Designing an antibody Fv against a grass TIGR01589 family protein

The target is a plant-specific domain TIGR01589 family protein from Poaceae: MALGDNSNPASYIHTVQHLIERCMTFGMSMEECMEALAKRADVQPVVTSTVWKELEKENKEFFDQYKQWMSEKRSATSNS

The starting Fv, numbered sequentially along each chain: VH: QVQLVESGGGVVQPGRSLRLSCAASGFTFSDYWMHWIRQSPGKGLEWVAIINGLVDLEYYADSVKGRFTISRDNSKNTLYLQMNSLRAEDTAVYYCAKELSLGDLQISGMDVWGQGTTVTVSS VL: DIQMTQSPSTLSTSVGDRVTITCRASQSIISLLAWYQQKPGKAPKLLIYKASSLESGVPSRFSGSGSGTEFTLTISSLQPDDFATYYCQQLFSGYTFGQGTKLEIK

Predicted structure:
Amino acid sequence: MALGDNSNPASYIHTVQHLIERCMTFGMSMEECMEALAKRADVQPVVTSTVWKELEKENKEFFDQYKQWMSEKRSATSNS
Amino acid sequence: QVQLVESGGGVVQPGRSLRLSCAASGFTFSDYWMHWIRQSPGKGLEWVAIINGLVDLEYYADSVKGRFTISRDNSKNTLYLQMNSLRAEDTAVYYCAKELSLGDLQISGMDVWGQGTTVTVSS
Amino acid sequence: DIQMTQSPSTLSTSVGDRVTITCRASQSIISLLAWYQQKPGKAPKLLIYKASSLESGVPSRFSGSGSGTEFTLTISSLQPDDFATYYCQQLFSGYTFGQGTKLEIK
Repeated sequence: MALGDNSNPASYIHTVQHLIERCMTFGMSMEECMEALAKRADVQPVVTSTVWKELEKENKEFFDQYKQWMSEKRSATSNS
Repeated sequence: QVQLVESGGGVVQPGRSLRLSCAASGFTFSDYWMHWIRQSPGKGLEWVAIINGLVDLEYYADSVKGRFTISRDNSKNTLYLQMNSLRAEDTAVYYCAKELSLGDLQISGMDVWGQGTTVTVSS
Repeated sequence: DIQMTQSPSTLSTSVGDRVTITCRASQSIISLLAWYQQKPGKAPKLLIYKASSLESGVPSRFSGSGSGTEFTLTISSLQPDDFATYYCQQLFSGYTFGQGTKLEIK
């Protein structure tokens, strides 16, 4: 079953937020998360990107650390 | 009462397969991310896999990726771990665990664990 | 990978003592850290989440503090029931546990 209905926008956004948080735990970029959630949870990519950007505004320190960690990890992988 | 009970452990030879089960009760199973975590002698606790309650999202530790498959059946309130191509280093007590789900940024830890089931991989 | 290092590995103390156990991350995990208690033959039990939040049903003598790379678990007055091994876990990137701290009561 996909994420369910959009009949309660606040509930839907909360659910998308949880899925994004887990994608981030496993090192996914916003674009990778958009692709994964479109394929696996039937979430439109624009919804994912919108919720991601809202999370970033509300959690700036977390996202700054996450982006730095992602950049270092991906730079190391590119150099191998 | 929230309860998780693992089963399916045993002694097997390297290269063989086992399927672990985790029966859940006392909570709405489909609402929660579920985990498998193992504990080996000398290595301590190691996270193995996670699965979402409703959608096909699952992730694995690098050490088991390609060999282990996590799945769930919400109609039976049961979590599974299919372990293929078992190795000696997979020997451990395997726990299923429920993720604590709170507030914003719900990455908080595992609040309920089963008692574990033992897997021994030896010749 | 984020490595979690606990200290000390073993601590022997007396009932009533104040105990501090340290967990250090190889890079910042902000406050995404949990503490678990495990007794022999039992599964781990969640004590603290988000570095300092006490899980329901856990005695108030337990507390957690820290952020970034260094975290502590404190037991204000050790009780006989507190004999166990304690583990930290980071949840910032993947899930990595510390190697454990064994607390022995004299």

All structures and binding changes here are computed predictions, and none is confirmed by measurement.

The first design changes heavy Leu54 to Asn in CDR-H2, with heavy Asp104 to Leu and Gln106 to Ile in CDR-H3. Leu54 grazes target Met1, both CDR-H3 residues graze target Glu21, and Asp104 also brushes target Gln17. The combination appears severely detrimental to predicted binding. No reliable pose emerges; greasy side chains may suit these polar neighbours poorly.

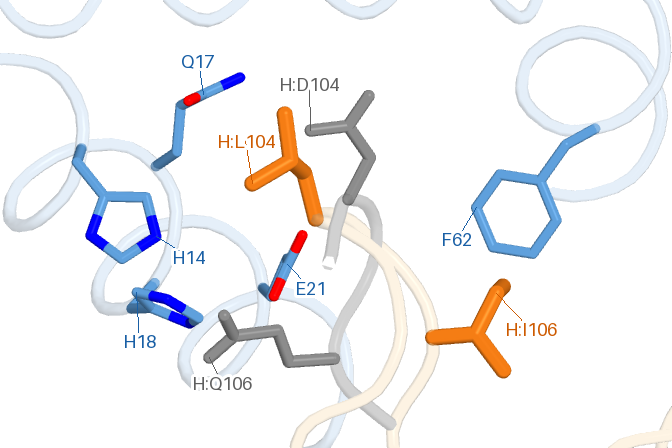
Heavy Asp104 to Leu and Gln106 to Ile near target Gln17, His18 and Glu21, with old side chains gray, new ones orange and target residues blue. These views use one predicted model apiece and draw its polar contacts as dashes; only those that persist from model to model count as bonds in the text.

Next come heavy Asp56 to Ser and light Phe92 to Tyr. Asp56, in CDR-H2, has a backbone hydrogen bond to target Arg40, while Phe92, in CDR-L3, lies against target Phe62, Tyr66 and Trp69. With both introduced, predicted affinity falls steeply. The pose is uncertain, and either replacement could be responsible.

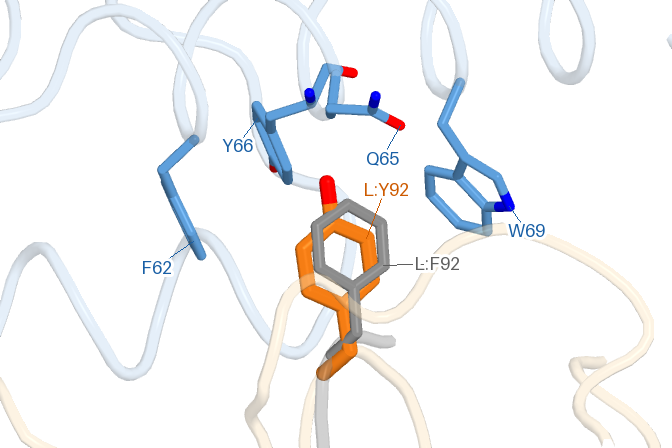
Light Phe92 to Tyr, overlaid on the incumbent's pose, by target Phe62, Tyr66 and Trp69.

Light Phe92 to Tyr is then tried alone, against the same aromatic cluster. It is predicted to weaken binding greatly, again without a dependable pose. One hydroxyl suffices, perhaps because it is crowded or buried without a partner.

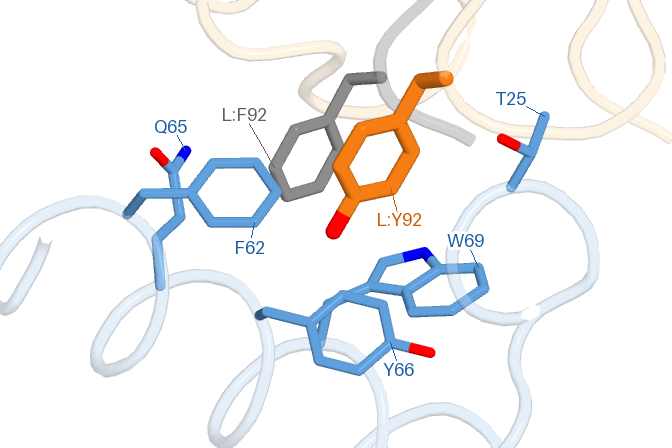
Light Phe92 to Tyr among target Phe62, Gln65, Tyr66 and Trp69.

Heavy Asp56 to Trp alters the residue bonded to target Arg40. This variant's predicted affinity sinks far below the incumbent's. Its placement is unclear, but trading a small acid for a bulky indole plausibly costs both fit and attraction to the arginine.

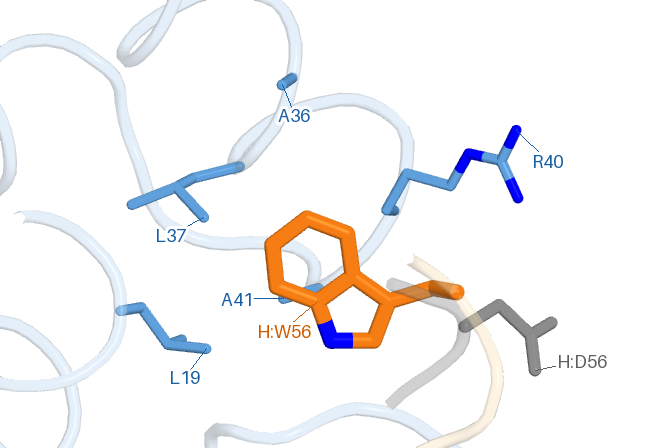
Heavy Asp56 to Trp near target Leu37, Arg40 and Ala41.

Heavy Leu54 to Asn returns, with heavy Asp104 to Lys and light Ser93 to Ile. The heavy positions make only glancing contacts; Ser93, in CDR-L3, rests on target Trp69. Our model estimates that the set boosts binding, and it becomes the incumbent. Asn54 has no lasting contact, Lys104 gains a backbone hydrogen bond to target Glu21, and Ile93 covers both target Tyr66 and Trp69. Extra hydrophobic burial and removing an acid near Glu21 could each contribute.

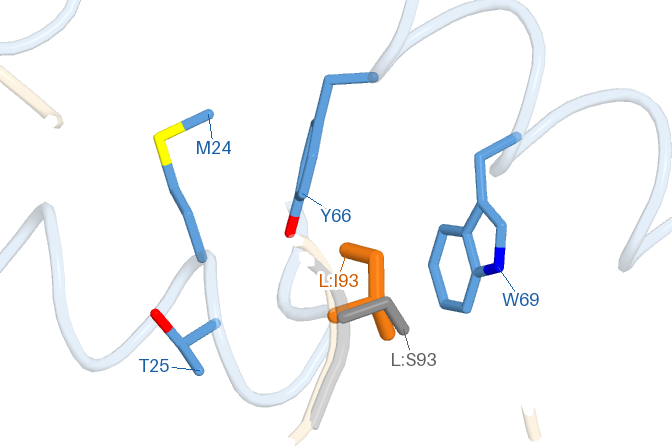
Light Ser93 to Ile beside target Tyr66 and Trp69.

Heavy Glu99 to Asp and Ile107 to Val shorten CDR-H3 side chains that meet target Arg22, by a salt bridge and by packing respectively. Carrying both, the modelled complex appears more stable, so they stay. Asp99 keeps the bridge, while Val107 merely skims target Glu21. Heavy Trp33 gains packing and a hydrogen bond with target His18, and heavy Gln106 reaches target Phe62, suggesting that the trimming lets neighbours settle.

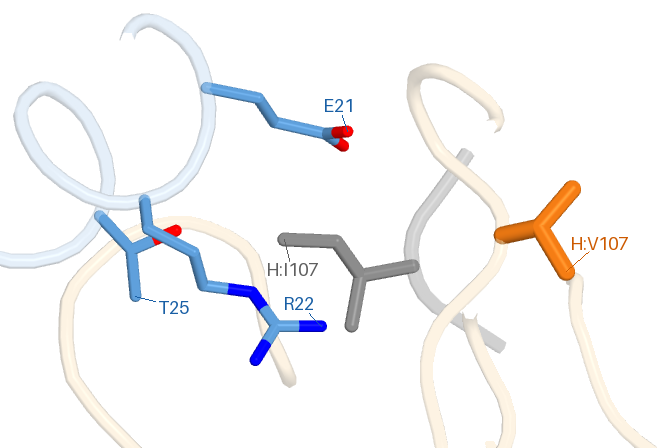
Heavy Ile107 to Val near target Glu21, Arg22 and Thr25.

Light Ser28 to Leu, in CDR-L1, comes with light Gly94 to Leu, in CDR-L3. Ser28 brushes target Gln65, and Gly94 hydrogen-bonds to target Thr25, backbone to backbone. The pair appears very harmful to predicted binding. With no trustworthy pose, one guess is that the close backbone approach leaves no room for leucine.

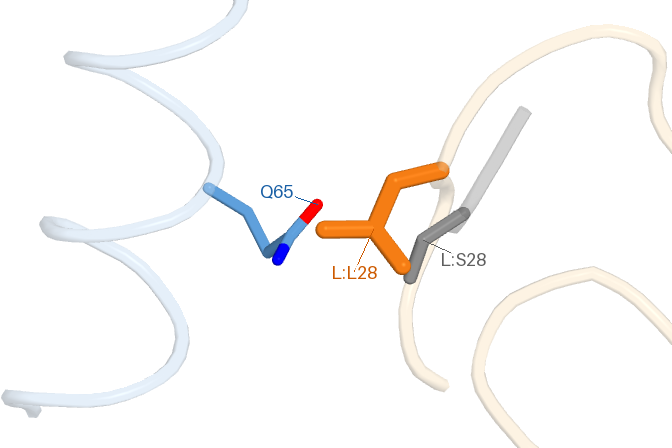
Light Ser28 to Leu, overlaid on the incumbent's pose, near target Gln65.

The next design combines heavy Asp56 to Val, Tyr59 to Leu and Gly103 to Leu with light Tyr95 to Asn. Asp56 now only skims target Arg40, and Gly103, in CDR-H3, skims target His14 and His18. Both tyrosines contact target Phe26, with Tyr59 (CDR-H2) also meeting target Met28 and Tyr95 (CDR-L3) target Thr25. With these introduced, computed affinity drops sharply and the pose is unresolved. Stripping the rings from around Phe26 is one likely cost.

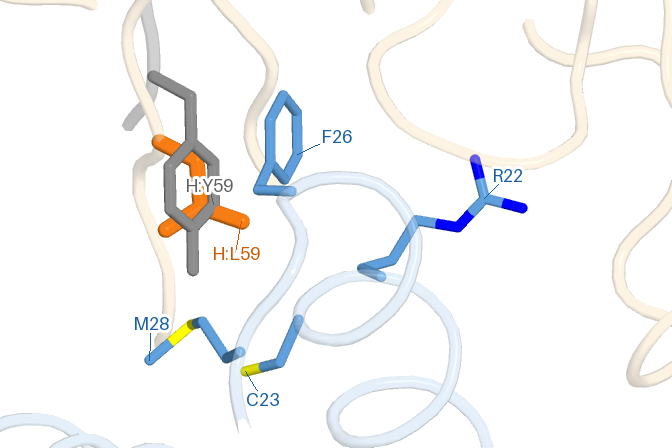
Heavy Tyr59 to Leu beside target Phe26 and Met28.

Heavy Gly103 to Ala, near those target histidines, is paired with light Phe92 to Gln, whose ring now sits against target Phe62, Gln65 and Tyr66. Together they are predicted to weaken binding substantially. No firm pose results, consistent with position 92 disliking polar groups, though the alanine may share the blame.

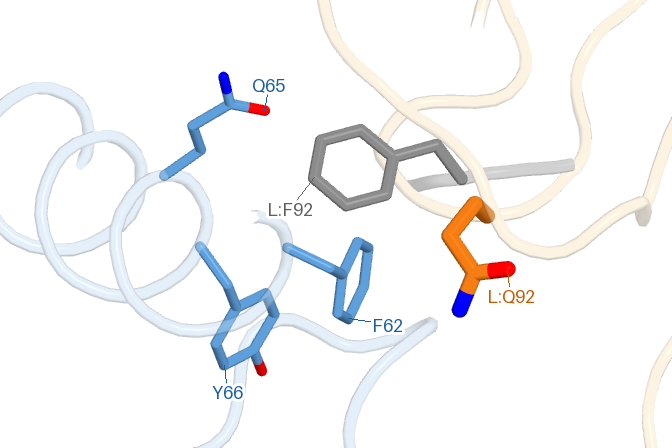
Light Phe92 to Gln by target Phe62, Gln65 and Tyr66.

Heavy Tyr59 to Thr, Lys104 to Arg and Ser108 to Thr join light Tyr95 to Trp. The tyrosines flank target Phe26, while in CDR-H3 Lys104 now just grazes target Glu21 and Ser108 target Arg22. Predicted affinity lands far below the incumbent's. The pose is indeterminate; shrinking one tyrosine and enlarging the other may spoil the fit around Phe26.

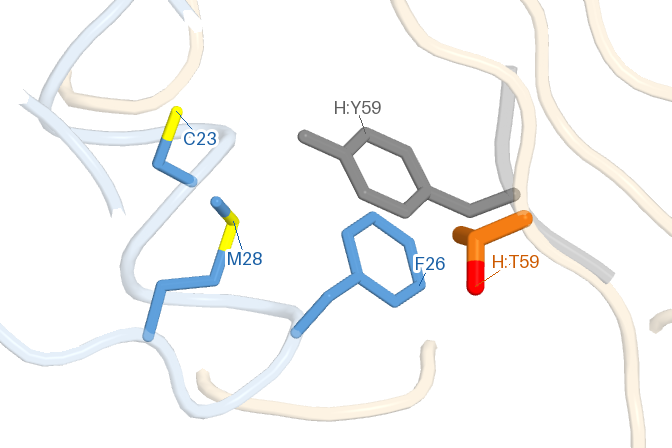
Heavy Tyr59 to Thr, overlaid on the incumbent's pose, near target Phe26 and Met28.

Heavy Val55 to Ile adds a carbon where CDR-H2 meets target Ala41. Our model estimates a large loss of binding. Yet Ile55 keeps Ala41 and also reaches target Leu19, so the contacts do not explain the result.

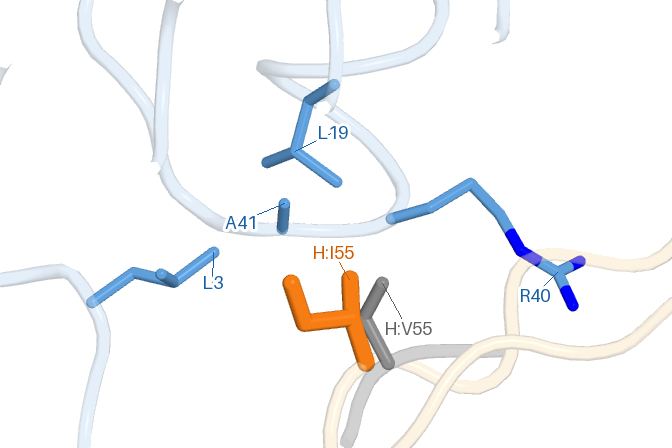
Heavy Val55 to Ile near target Leu19 and Ala41.

Light Ile30 to Ser changes a CDR-L1 residue lying across target Glu61, Phe62 and Gln65. Carrying it, the modelled complex appears less stable. Serine only brushes Phe62 and Gln65, and heavy Leu105 loses target Asn59. This spot probably needs some nonpolar bulk.

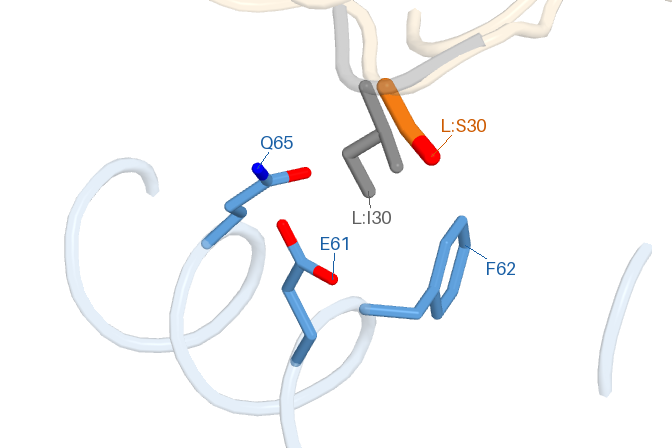
Light Ile30 to Ser by target Glu61, Phe62 and Gln65.

Heavy Trp33 to Phe, in CDR-H1, accompanies heavy Tyr59 to Arg. Trp33 hydrogen-bonds to target His18 and leans on it and target Arg22; Tyr59 covers target Phe26 and Met28. The pair appears strongly detrimental to predicted binding. No convincing pose is found, but phenylalanine lacks the indole's donor, and arginine would bring charge to a hydrophobic patch.

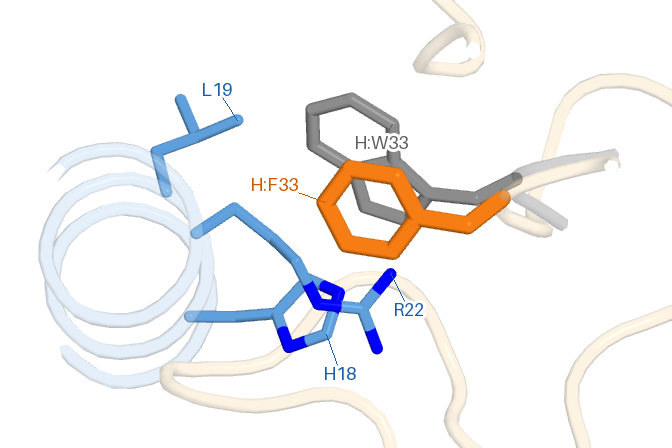
Heavy Trp33 to Phe, overlaid on the incumbent's pose, by target His18 and Arg22.

Heavy Leu105 to Gln and Gln106 to Asp, in CDR-H3, come with light Gly94 to Pro. Leu105 rests on target Glu21 and Asn59, Gln106 has a backbone bond to Glu21 and touches target Phe62, and Gly94 bonds to target Thr25. With these introduced, predicted affinity plunges. The pose shifts: Gln105 and Pro94 lose steady contact, and Asp106 only grazes Glu21. CDR-L1 gains target Tyr66 and Trp69, but heavy Trp33 loses target His18 and heavy framework Trp47 loses target Phe26. Proline's missing amide hydrogen and an acid facing Glu21 are both suspects.

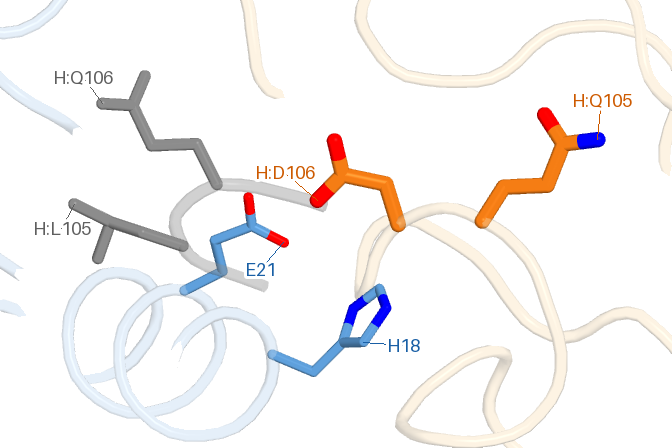
Heavy Leu105 to Gln and Gln106 to Asp near target His18 and Glu21, with the old binder overlaid on the new pose.

Heavy Asp99 to Asn and light Ser28 to Arg alter the salt-bridge partner of target Arg22 and a faint contact with target Gln65. They are predicted to weaken binding greatly. The pose is unreliable, but neutral asparagine cannot form a salt bridge, making it the likelier cause.

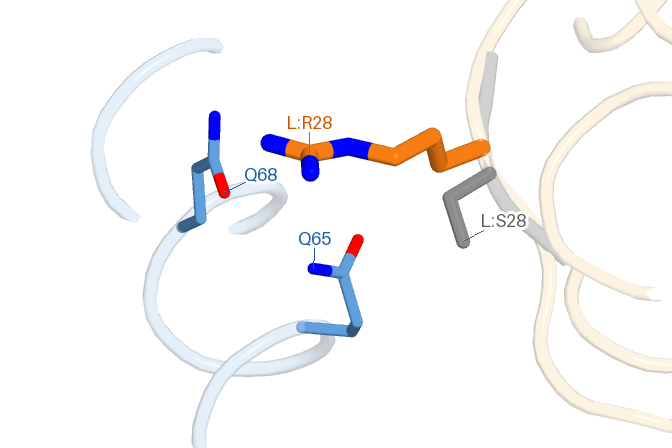
Light Ser28 to Arg, overlaid on the incumbent's pose, near target Gln65 and Gln68.

Heavy Ser101 to Asn changes a CDR-H3 residue that skims target His18 and Arg22. Its predicted affinity rises above the incumbent's, and it takes over. Asn101 touches the same residues just as lightly, and heavy Trp33 loses its packing against His18, so the contacts leave the gain unexplained.

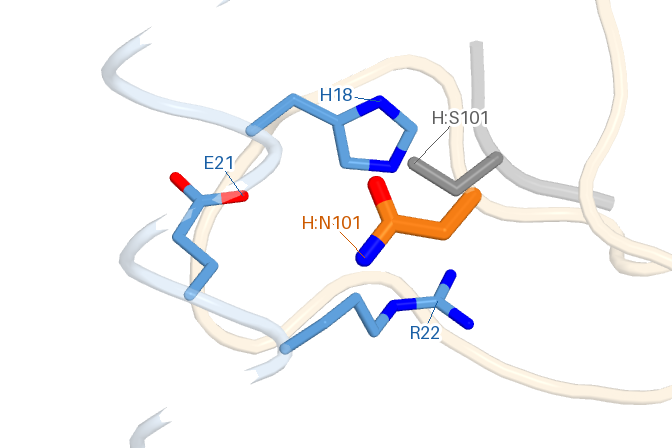
Heavy Ser101 to Asn near target His18, Glu21 and Arg22.

Heavy Asn101 to Ser reverses that step, alongside light Ser28 to Gly, Ile30 to Val and Leu91 to Tyr. Ile30 lies on target Phe62 and Gln65; Asn101 grazes target His18 and Arg22, Ser28 target Gln65, and Leu91, in CDR-L3, target Thr25. Our model estimates improved binding, and all are kept. Val30 meets target Glu61 and Gln65, while the other contacts stay faint. Heavy Leu105 gains target Gln17 but gives up target Asn59, Phe62 and a backbone bond to Glu21, as heavy Gln106 picks up hydrogen bonds to Glu21 and Asn59. This rearrangement may help, but no single replacement can be credited.

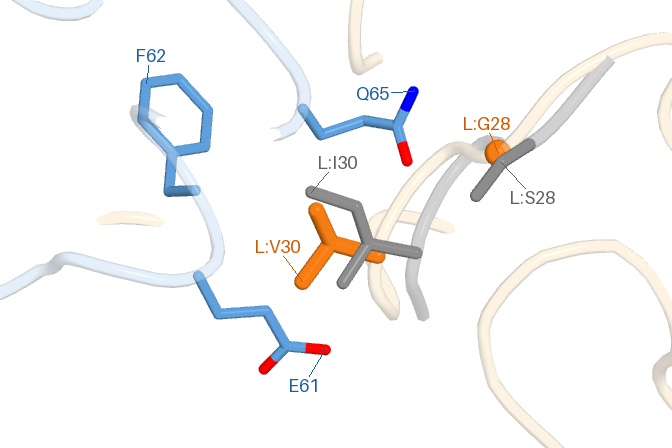
Light Ile30 to Val and Ser28 to Gly by target Glu61, Phe62 and Gln65.

Heavy Asp99 to Ser and Ser101 to Gly are combined with light Phe92 to Tyr and Tyr95 to Asp. On the target, Asp99 pairs with Arg22, Ser101 skims His18 and Arg22, Phe92 contacts Phe62, Gln65 and Tyr66, and Tyr95 contacts Thr25 and Phe26. Carrying these, the modelled complex appears far less stable and has no credible pose. Losing the salt bridge and putting polar groups against both aromatic patches probably compound each other.

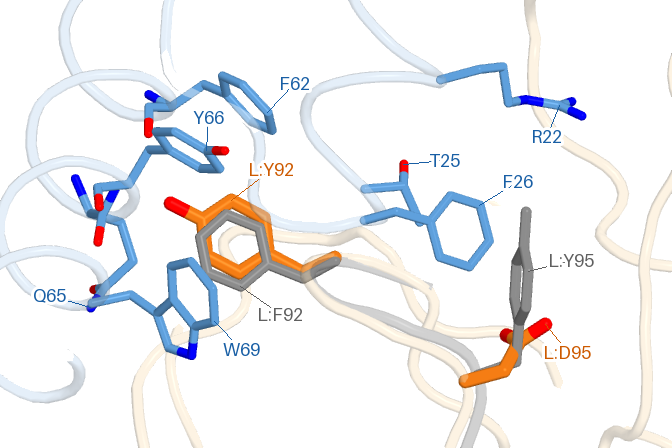
Light Phe92 to Tyr and Tyr95 to Asp, overlaid on the incumbent's pose, near target Thr25, Phe26, Phe62 and Tyr66.

The best design carries heavy Asn54, Asp99, Lys104 and Val107 with light Gly28, Val30, Tyr91 and Ile93. It has a confidently modelled interface and is predicted to bind far better than the start: VH: QVQLVESGGGVVQPGRSLRLSCAASGFTFSDYWMHWIRQSPGKGLEWVAIINGNVDLEYYADSVKGRFTISRDNSKNTLYLQMNSLRAEDTAVYYCAKDLSLGKLQVSGMDVWGQGTTVTVSS VL: DIQMTQSPSTLSTSVGDRVTITCRASQGIVSLLAWYQQKPGKAPKLLIYKASSLESGVPSRFSGSGSGTEFTLTISSLQPDDFATYYCQQYFIGYTFGQGTKLEIK

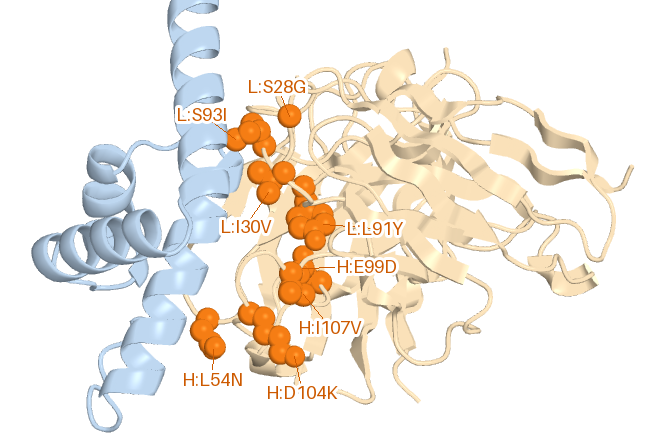
The final complex, with the target pale blue, the binder pale orange and side chains that differ from the start as orange spheres.

The predictions favor acids facing the target's arginines, with heavy Asp99 paired to Arg22 and heavy Asp56 to Arg40. They favor hydrophobic cover of target Phe26 by heavy Trp47, Ile50 and Tyr59 and light Tyr95, and of target Phe62, Tyr66 and Trp69 by light Leu32, Phe92 and Ile93. Hydrogen bonds complete the interface, from heavy Trp33 to target His18, heavy Gln106 to target Glu21 and Asn59, and light Gly94 to target Thr25.

The clearest things to avoid, each tested alone, are tyrosine at light 92, serine at light 30, tryptophan at heavy 56 and isoleucine at heavy 55. On evidence from combined replacements only, the predictions also favor keeping the charge at heavy 99, the glycine at light 94 and the tyrosines around target Phe26.